The starting design was a nanobody (VHH) of 126 residues, modelled against a DUF3850 domain-containing protein from Tunavirinae. All structures and binding outcomes here came from computational prediction, and none was measured in the laboratory.

Target sequence: MKRKQHDLKIEPVHFFGVQMGGKKAEFRLNDRDFQEGDVLRLREWHYGDYTGREVSVLITDVTDVTKYINRANADTHNGNNFVMLSFNILPGTLCNKVYV

Starting nanobody: QVQLVESGGGLVQAGGSLRLSCAASGNLFKDNIMGWYRQTPGSQRELVATIASRAGNFAGNTNYVDSVKGRFTISGDNAKNTVYLQMSSLKPEDTAVYYCNLDQYDYSRYRYLSYWGQGTQVTVSS

Backbone model:
Amino acid sequence: MKRKQHDLKIEPVHFFGVQMGGKKAEFRLNDRDFQEGDVLRLREWHYGDYTGREVSVLITDVTDVTKYINRANADTHNGNNFVMLSFNILPGTLCNKVYV
Amino acid sequence: QVQLVESGGGLVQAGGSLRLSCAASGNLFKDNIMGWYRQTPGSQRELVATIASRAGNFAGNTNYVDSVKGRFTISGDNAKNTVYLQMSSLKPEDTAVYYCNLDQYDYSRYRYLSYWGQGTQVTVSS
């Protein structure tokens, strides 16, 4: 079975939440046609650079949340819908290259 | 002001086992991630395993680097604020200084607070 991988930037606070096991969803513009079964490669991004931390998650659900978005903001995105991507962490994918 | 004290390192024959301990004390946030890294001379410190503490309980996600999966197990004891690395089926390649790490997130400054122990030597003879 072929699954797409999507590389996404994630802020440190949210990366921490994923590592903690409490953050199991991401709110995103659906500009990449996210599908259940796809992988998100979450790469921590801070002040214009990747920090070296990353983790992959498997999308378990894609929920269209566009109706909850302010219409002015939603209308500026070329008709793309907004989605809540529910996911589970893929074990063994945590990488943290600590420069020492 | 978090202090981490590792113990349990030493010399062991290949195929043997060791249990590392890391006791944390000080100003611990209820949400933190503890883990083990290892380093050989001339190399970068590499991740070995992590365990999350949520609301003061070690019931969060565990993560392992592929080279130790099935051989190493990380666990926690909430009452002692202590994490353990049970190392089994040890190989000479596991020889390294093992460092305990604790990360917690400072929401007021939007950055990690990262703390490290002094390290404990693990030597696996062939």

Numbering runs sequentially along each chain, without an antibody scheme. The nanobody's CDR1 and CDR2 covered a target helix: Asp31, Ala52 and Arg54 lay against target Met20, and Ile33 against target Phe16, Gln19 and Met20. In CDR3, Tyr105 rested on target Pro12, Val13 and Phe16, Tyr107 touched target Val13, and Asp103 formed a salt bridge with target Arg53. Binder Tyr112 combined packing with hydrogen bonds around target Phe16, Glu44 and Arg53. The framework met target Pro91, Leu94 and Asn96. Each round mutated the template, meaning the best design so far, and was compared with it.

Round 1 introduced A52L+Y105F+Y110M, which was predicted to stabilize the complex and became the template. Binder Leu52 offered a larger nonpolar side chain to target Met20, while Phe105 kept the tyrosine's contacts with target Pro12, Val13 and Phe16. Binder Met110 reached target Val13, whereas the old tyrosine had only grazed target His46. A better hydrophobic fit may explain the gain, but this round could not credit any single mutation.

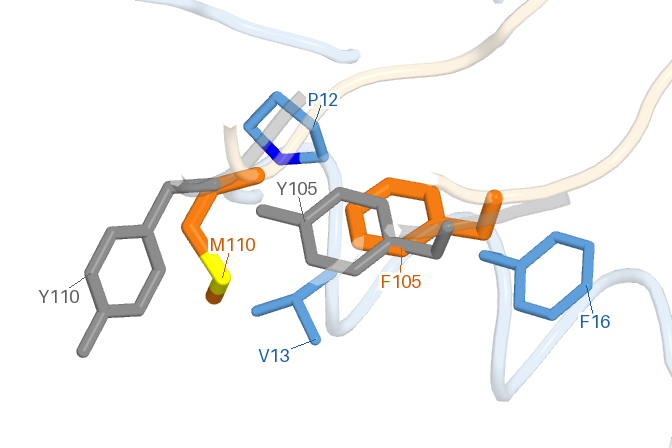
Y105F and Y110M near target Pro12, Val13 and Phe16, with old side chains gray, new ones orange and target residues blue. These views use one predicted model apiece and draw its polar contacts as dashes; some don't hold up in repeat predictions, and the text doesn't count them.

In round 2, D31N+L52G+Y107V was inferior by the score. Binder Asn31 still touched target Met20, but Gly52 hardly did, and Val107 lost the tyrosine's contact with target Val13. Shrinking these side chains probably left the helix less well covered, and the template was kept.

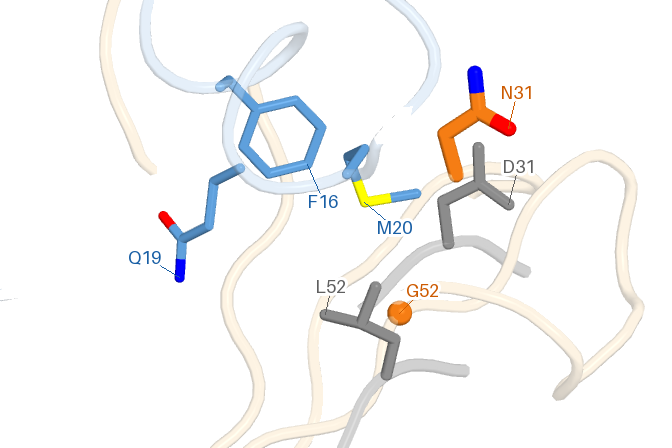
D31N and L52G beside target Phe16, Gln19 and Met20.

With Y112E in round 3, predicted affinity fell. Binder Tyr112 had lain against target Phe15, Phe16, Glu44 and Arg53. The glutamate kept contact with target Phe16 and Gln19 and formed a salt bridge with target Arg53, but binder Asp103 lost its own bridge to that arginine. The new charge pair apparently could not replace the ring's broad packing.

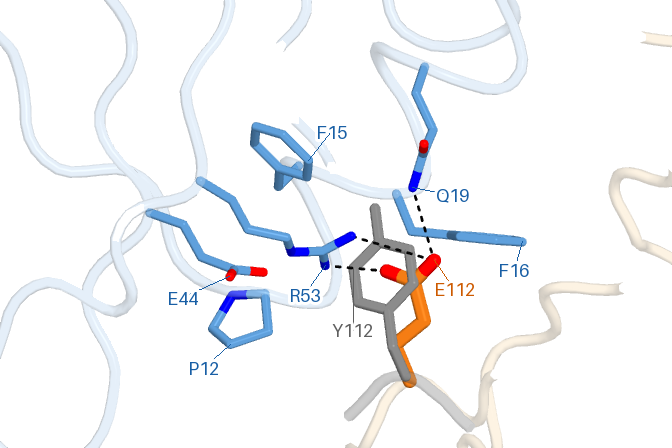
Y112E among target Pro12, Phe15, Phe16, Gln19, Glu44 and Arg53.

Round 4 tested Y112K, which was expected to be a much weaker binder. The complex could not be modelled reliably, so the lysine's contacts were unknown. Losing the ring and bringing a positive charge near target Arg53 were both plausible costs.

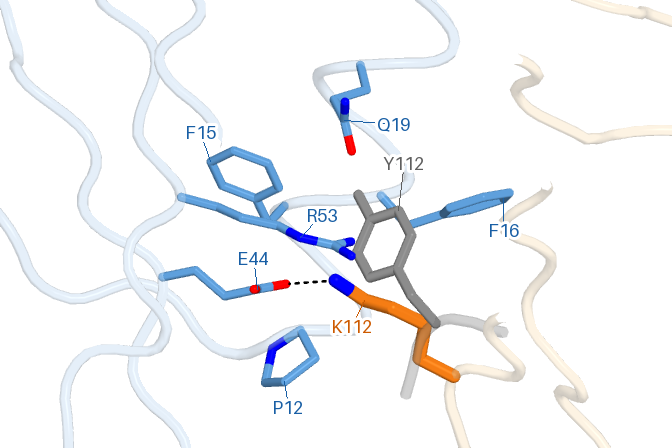
Y112K with target Pro12, Phe15, Phe16, Gln19, Glu44 and Arg53.

F105V, in round 5, was predicted to be strongly deleterious, and no dependable binding position emerged. Binder Phe105 had spanned target Pro12, Val13 and Phe16. Valine is also hydrophobic, but was probably too short to cover that patch.

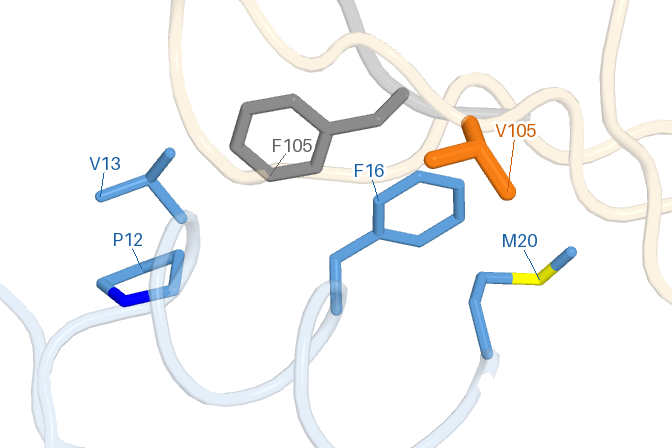
F105V laid onto the earlier design's pose, near target Pro12, Val13, Phe16 and Met20.

Round 6 tried F105M, and predicted affinity dropped sharply, again without a reliable model. Methionine is longer than valine but flexible, which suggested that the patch around target Phe16 favored a flat, rigid ring over nonpolar bulk alone.

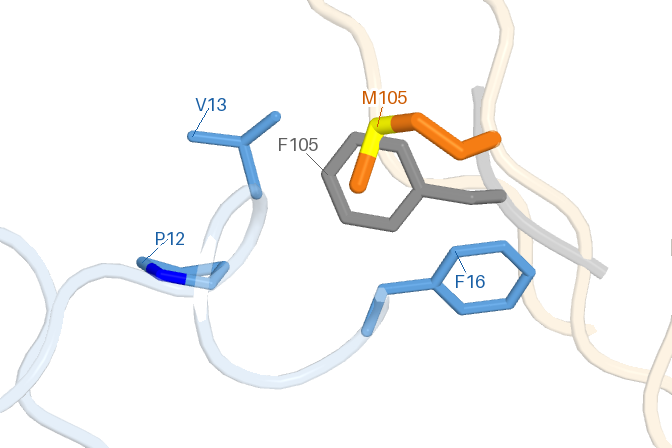
F105M beside target Pro12, Val13 and Phe16.

In round 7, S53T+D103T+Y107I was far inferior by the score, and its placement was uncertain. The mutations removed the binder's charged partner for target Arg53 and a ring lying on target Val13, and enlarged a serine close to target Met20. Their effects could not be separated.

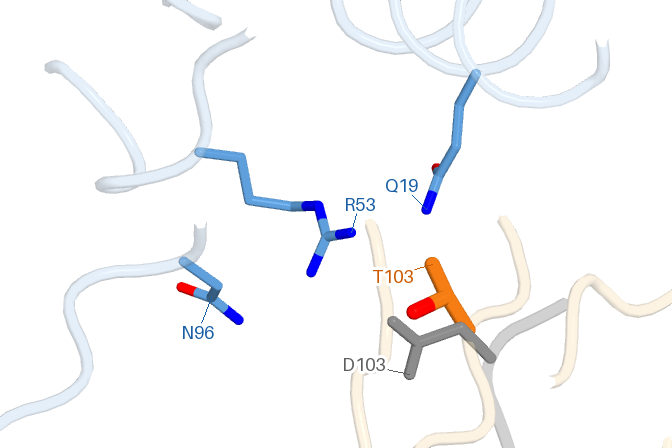
D103T with target Gln19, Arg53 and Asn96.

Round 8 made T50S, which was predicted to be beneficial and was carried forward. Binder Thr50 had no consistent target contact, and the serine only brushed target Leu94. However, framework Leu47 now packed against that leucine, and framework Gln44 and Glu46 against target Lys97. Removing a methyl group may have let the framework settle closer.

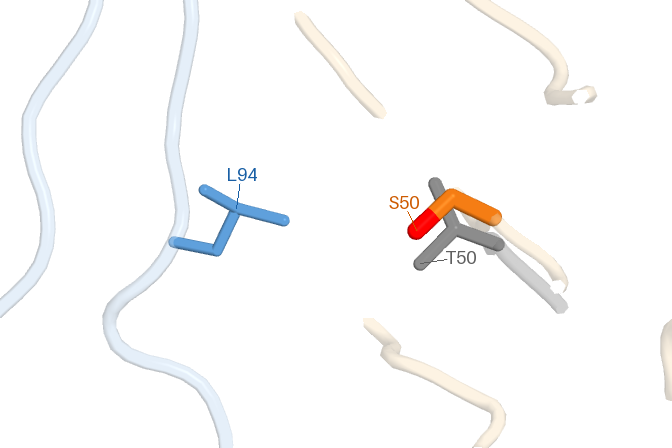
T50S next to target Leu94.

F29Y, in round 9, was superior by the score and joined the template. Neither ring at this CDR1 position kept in contact with the target. The contacts did not explain the gain, although an effect on loop shape was possible.

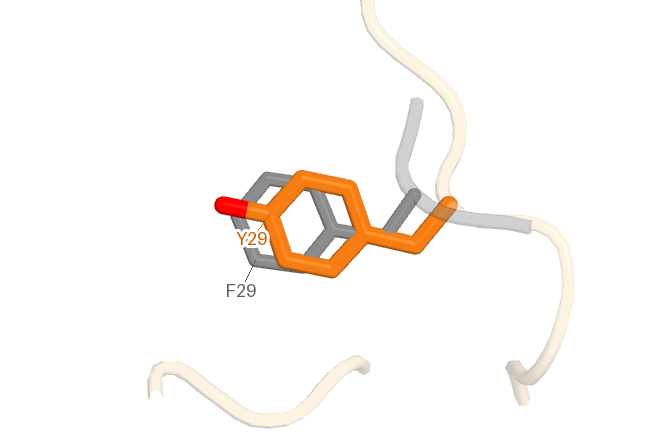
F29Y, with no target residue close enough to be drawn.

Round 10 combined S50A+D103N+Y112P and was predicted to destabilize the complex severely. Binder Ala50 made no lasting contact, and Asn103 reduced the salt bridge with target Arg53 to a hydrogen bond. Binder Pro112 touched target Pro12 in place of the tyrosine's many partners. Framework hydrogen bonds to target Asn96 and Val98 also disappeared, suggesting that the disturbance spread beyond CDR3.

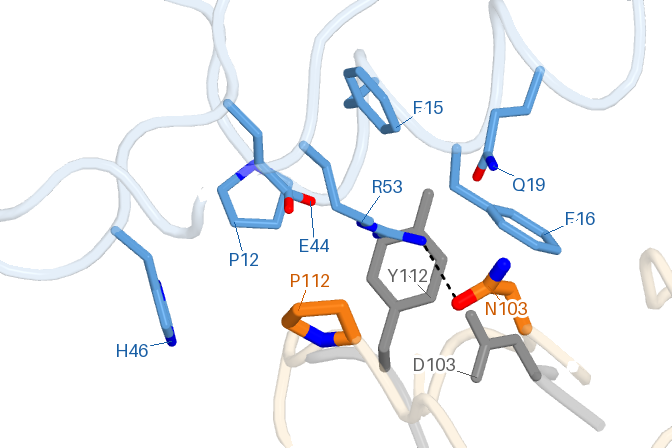
Y112P and D103N among target Pro12, Phe15, Phe16, Gln19, Glu44, His46 and Arg53.

S53G, in round 11, was predicted to be neutral, so the serine stayed. Both residues only skimmed target Met20, suggesting that the serine side chain contributed little. A new hydrogen bond from binder Gln44 to target Tyr99 brought no clear advantage.

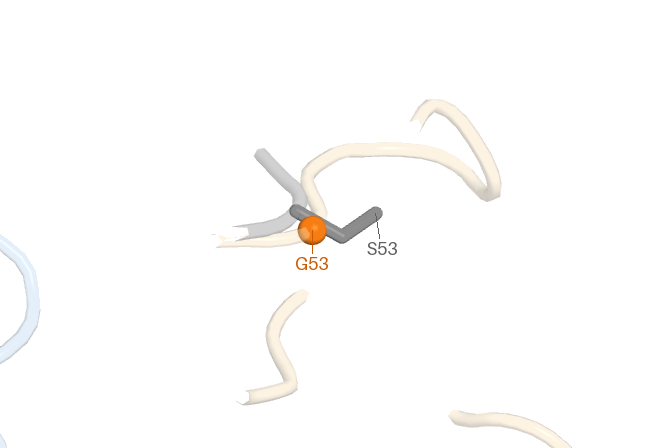
S53G, with no target residue near enough to be shown.

In round 12, L52A+D103E+Y112R was expected to be a weaker binder. Binder Ala52 still touched target Met20, and Glu103 preserved the salt bridge with target Arg53. Binder Arg112 paired with target Glu44 but also put its positive charge close to target Arg53. Repulsion there may have offset the new bridge, though the lost ring and the other mutations could also have contributed.

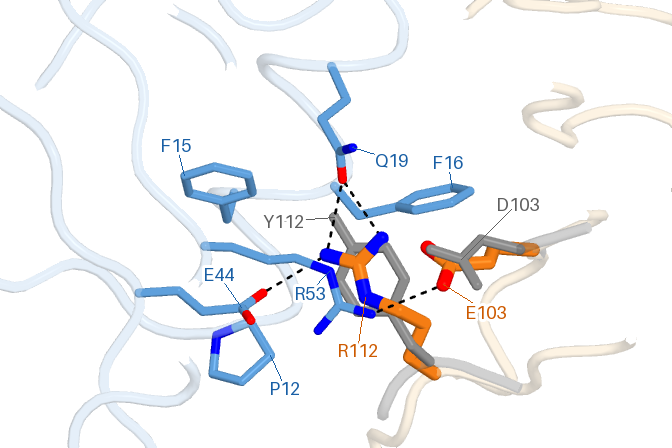
Y112R and D103E among target Pro12, Phe15, Phe16, Gln19, Glu44 and Arg53.

With I33H+L52T+F105L in round 13, predicted affinity fell steeply and the model gave no trustworthy arrangement. Two binder side chains on target Met20 became more polar, while position 105 lost its ring. Any of these could have weakened packing on the helix.

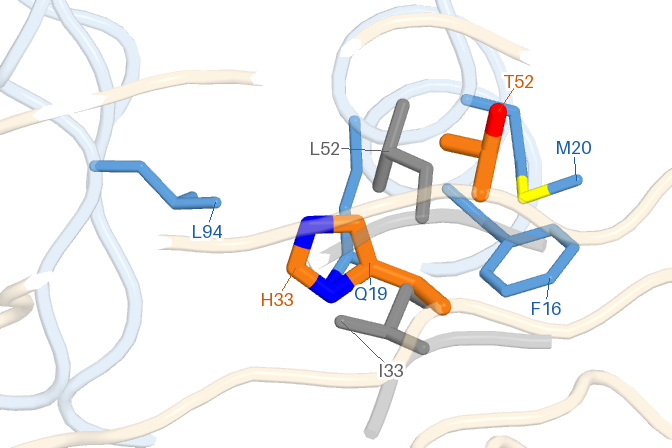
I33H and L52T near target Phe16, Gln19, Met20 and Leu94.

Round 14 tested D31N alone, which was predicted to be deleterious. Aspartate and asparagine both lay against target Met20, so the contacts offered no explanation, though the negative charge may have mattered. This mutation could therefore have accounted for some of the loss in round 2.

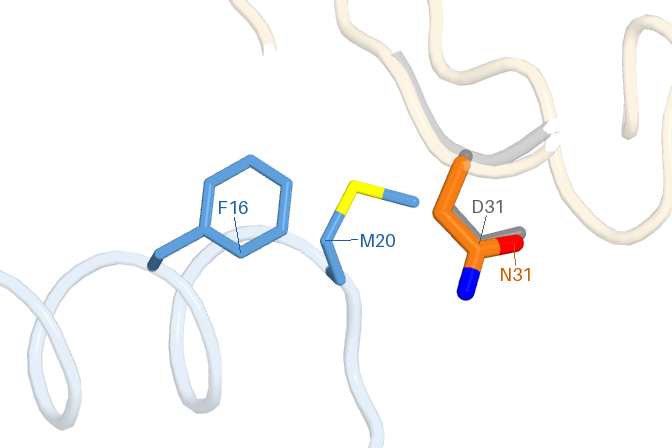
D31N beside target Phe16 and Met20.

Round 15 restored the starting residue with F105Y and was far inferior by the score. The ring still met target Pro12, Val13 and Phe16, but binder Ile33 lost contact with target Phe16, and binder Leu47 with target Asn96. The added hydroxyl may have fitted this nonpolar patch poorly and shifted the nanobody. This isolated comparison suggested that Y105F had contributed in round 1.

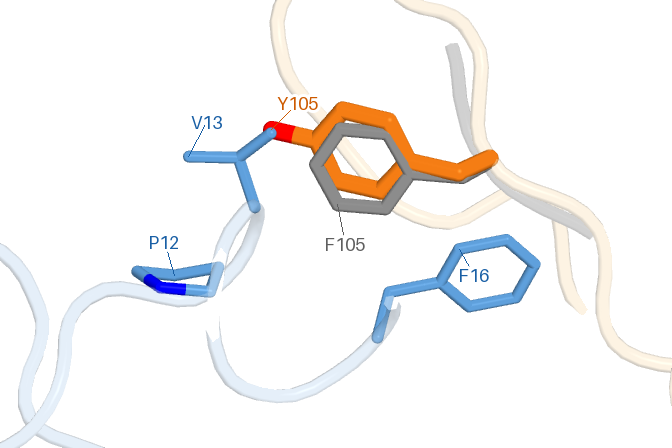
F105Y against target Pro12, Val13 and Phe16.

I33K, in round 16, was predicted to destabilize the complex greatly, leaving no credible pose. Binder Ile33 had nestled against target Phe16, Gln19 and Met20. That largely nonpolar surface probably offered little compensation for burying a lysine's charge.

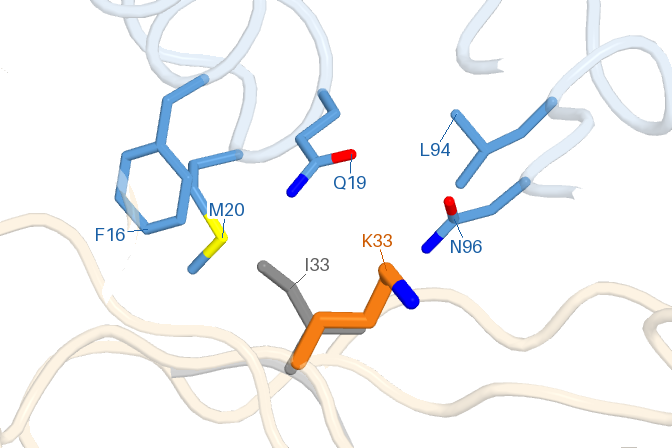
I33K with target Phe16, Gln19, Met20, Leu94 and Asn96.

In round 17, D31E+R54G+Y107N was expected to be a far weaker binder and could not be placed with confidence. Binder Arg54 had packed on target Met20 and hydrogen-bonded to its backbone, which a glycine has no side chain to do. The ring on target Val13 was also removed and the binder's aspartate lengthened, so the cause remained unresolved.

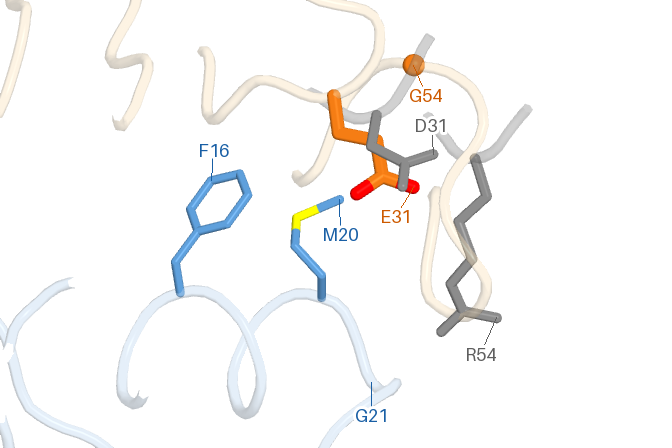
D31E and R54G near target Phe16, Met20 and Gly21.

Round 18 introduced I33L+D103E+F105G, and predicted affinity fell a long way. Binder Glu103 retained the bridge to target Arg53, but Leu33 made only glancing contact with the helix, and Gly105 scarcely reached target Phe16. Framework contacts with target Leu94, Cys95 and Asn96 were lost too. Keeping the charge pair was apparently insufficient once the packing loosened.

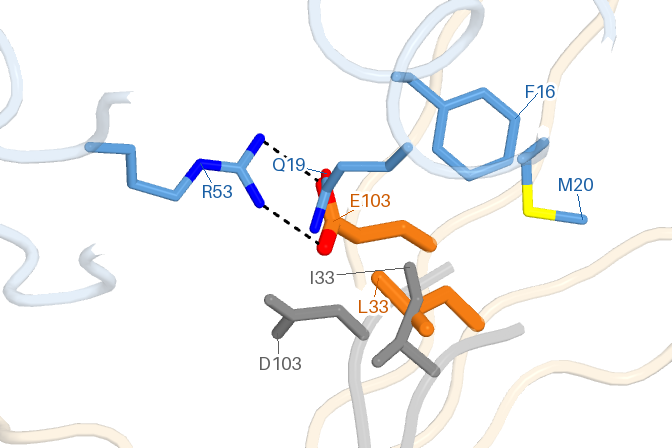
I33L and D103E with target Phe16, Gln19, Met20 and Arg53.

D31M+S53L+D103Q, in round 19, was predicted to be highly deleterious and yielded no reliable complex. It put bulkier binder side chains near target Met20 and removed the charge facing target Arg53. Crowding or the loss of charge could have been responsible.

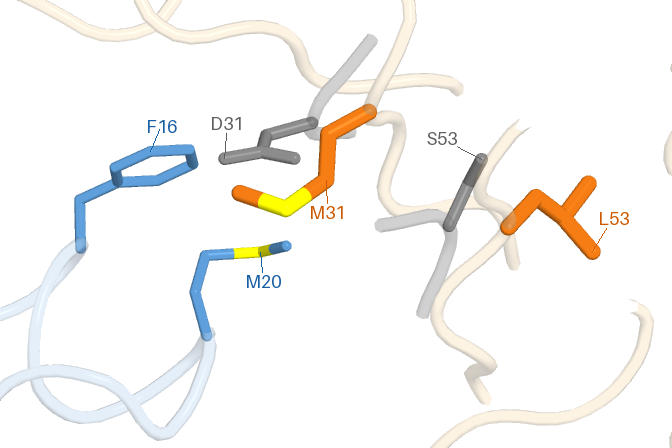
D31M and S53L laid onto the earlier design's pose, beside target Phe16 and Met20.

The best design overall was the template from round 9, carrying F29Y+T50S+A52L+Y105F+Y110M. It was far superior to the start by the score, and its interface was predicted with moderate confidence.

Final nanobody: QVQLVESGGGLVQAGGSLRLSCAASGNLYKDNIMGWYRQTPGSQRELVASILSRAGNFAGNTNYVDSVKGRFTISGDNAKNTVYLQMSSLKPEDTAVYYCNLDQFDYSRMRYLSYWGQGTQVTVSS

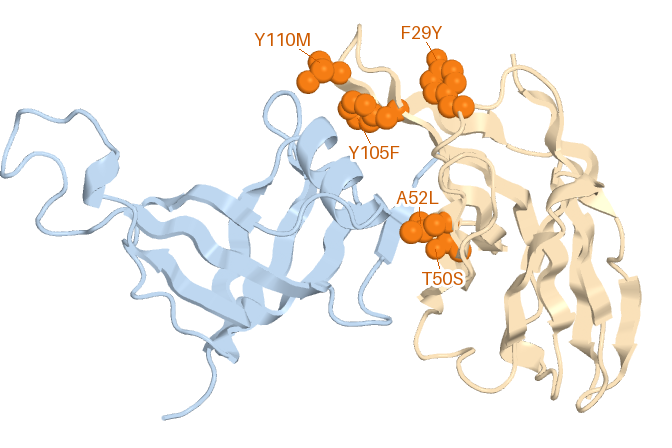
The whole final complex, with the target pale blue, the binder pale orange and side chains that differ from the start as orange spheres.

Against this target, the predictions favored close nonpolar coverage of the helix. Binder position 105 needed phenylalanine over target Pro12, Val13 and Phe16, and position 33 did best with isoleucine against target Phe16, Gln19 and Met20. Position 112 favored tyrosine, which could both pack and hydrogen-bond where the helix met target Glu44 and Arg53. Asp31 was preferred to asparagine. Binder Leu52 and Arg54 on target Met20, Tyr107 and Met110 on target Val13, and Asp103 opposite target Arg53 also belonged to the best interface, though none was tested alone.

The framework supplied a second contact surface along target Leu94 to Val100, including backbone hydrogen bonds from binder Arg45 and Leu47. A small serine at binder position 50 appeared to help it fit, while Tyr29 was favored without touching the target. The predictions argued against a hydroxyl or a nonaromatic side chain at binder position 105, lysine at 33, and trading the ring at 112 for a charge, even one that formed a salt bridge.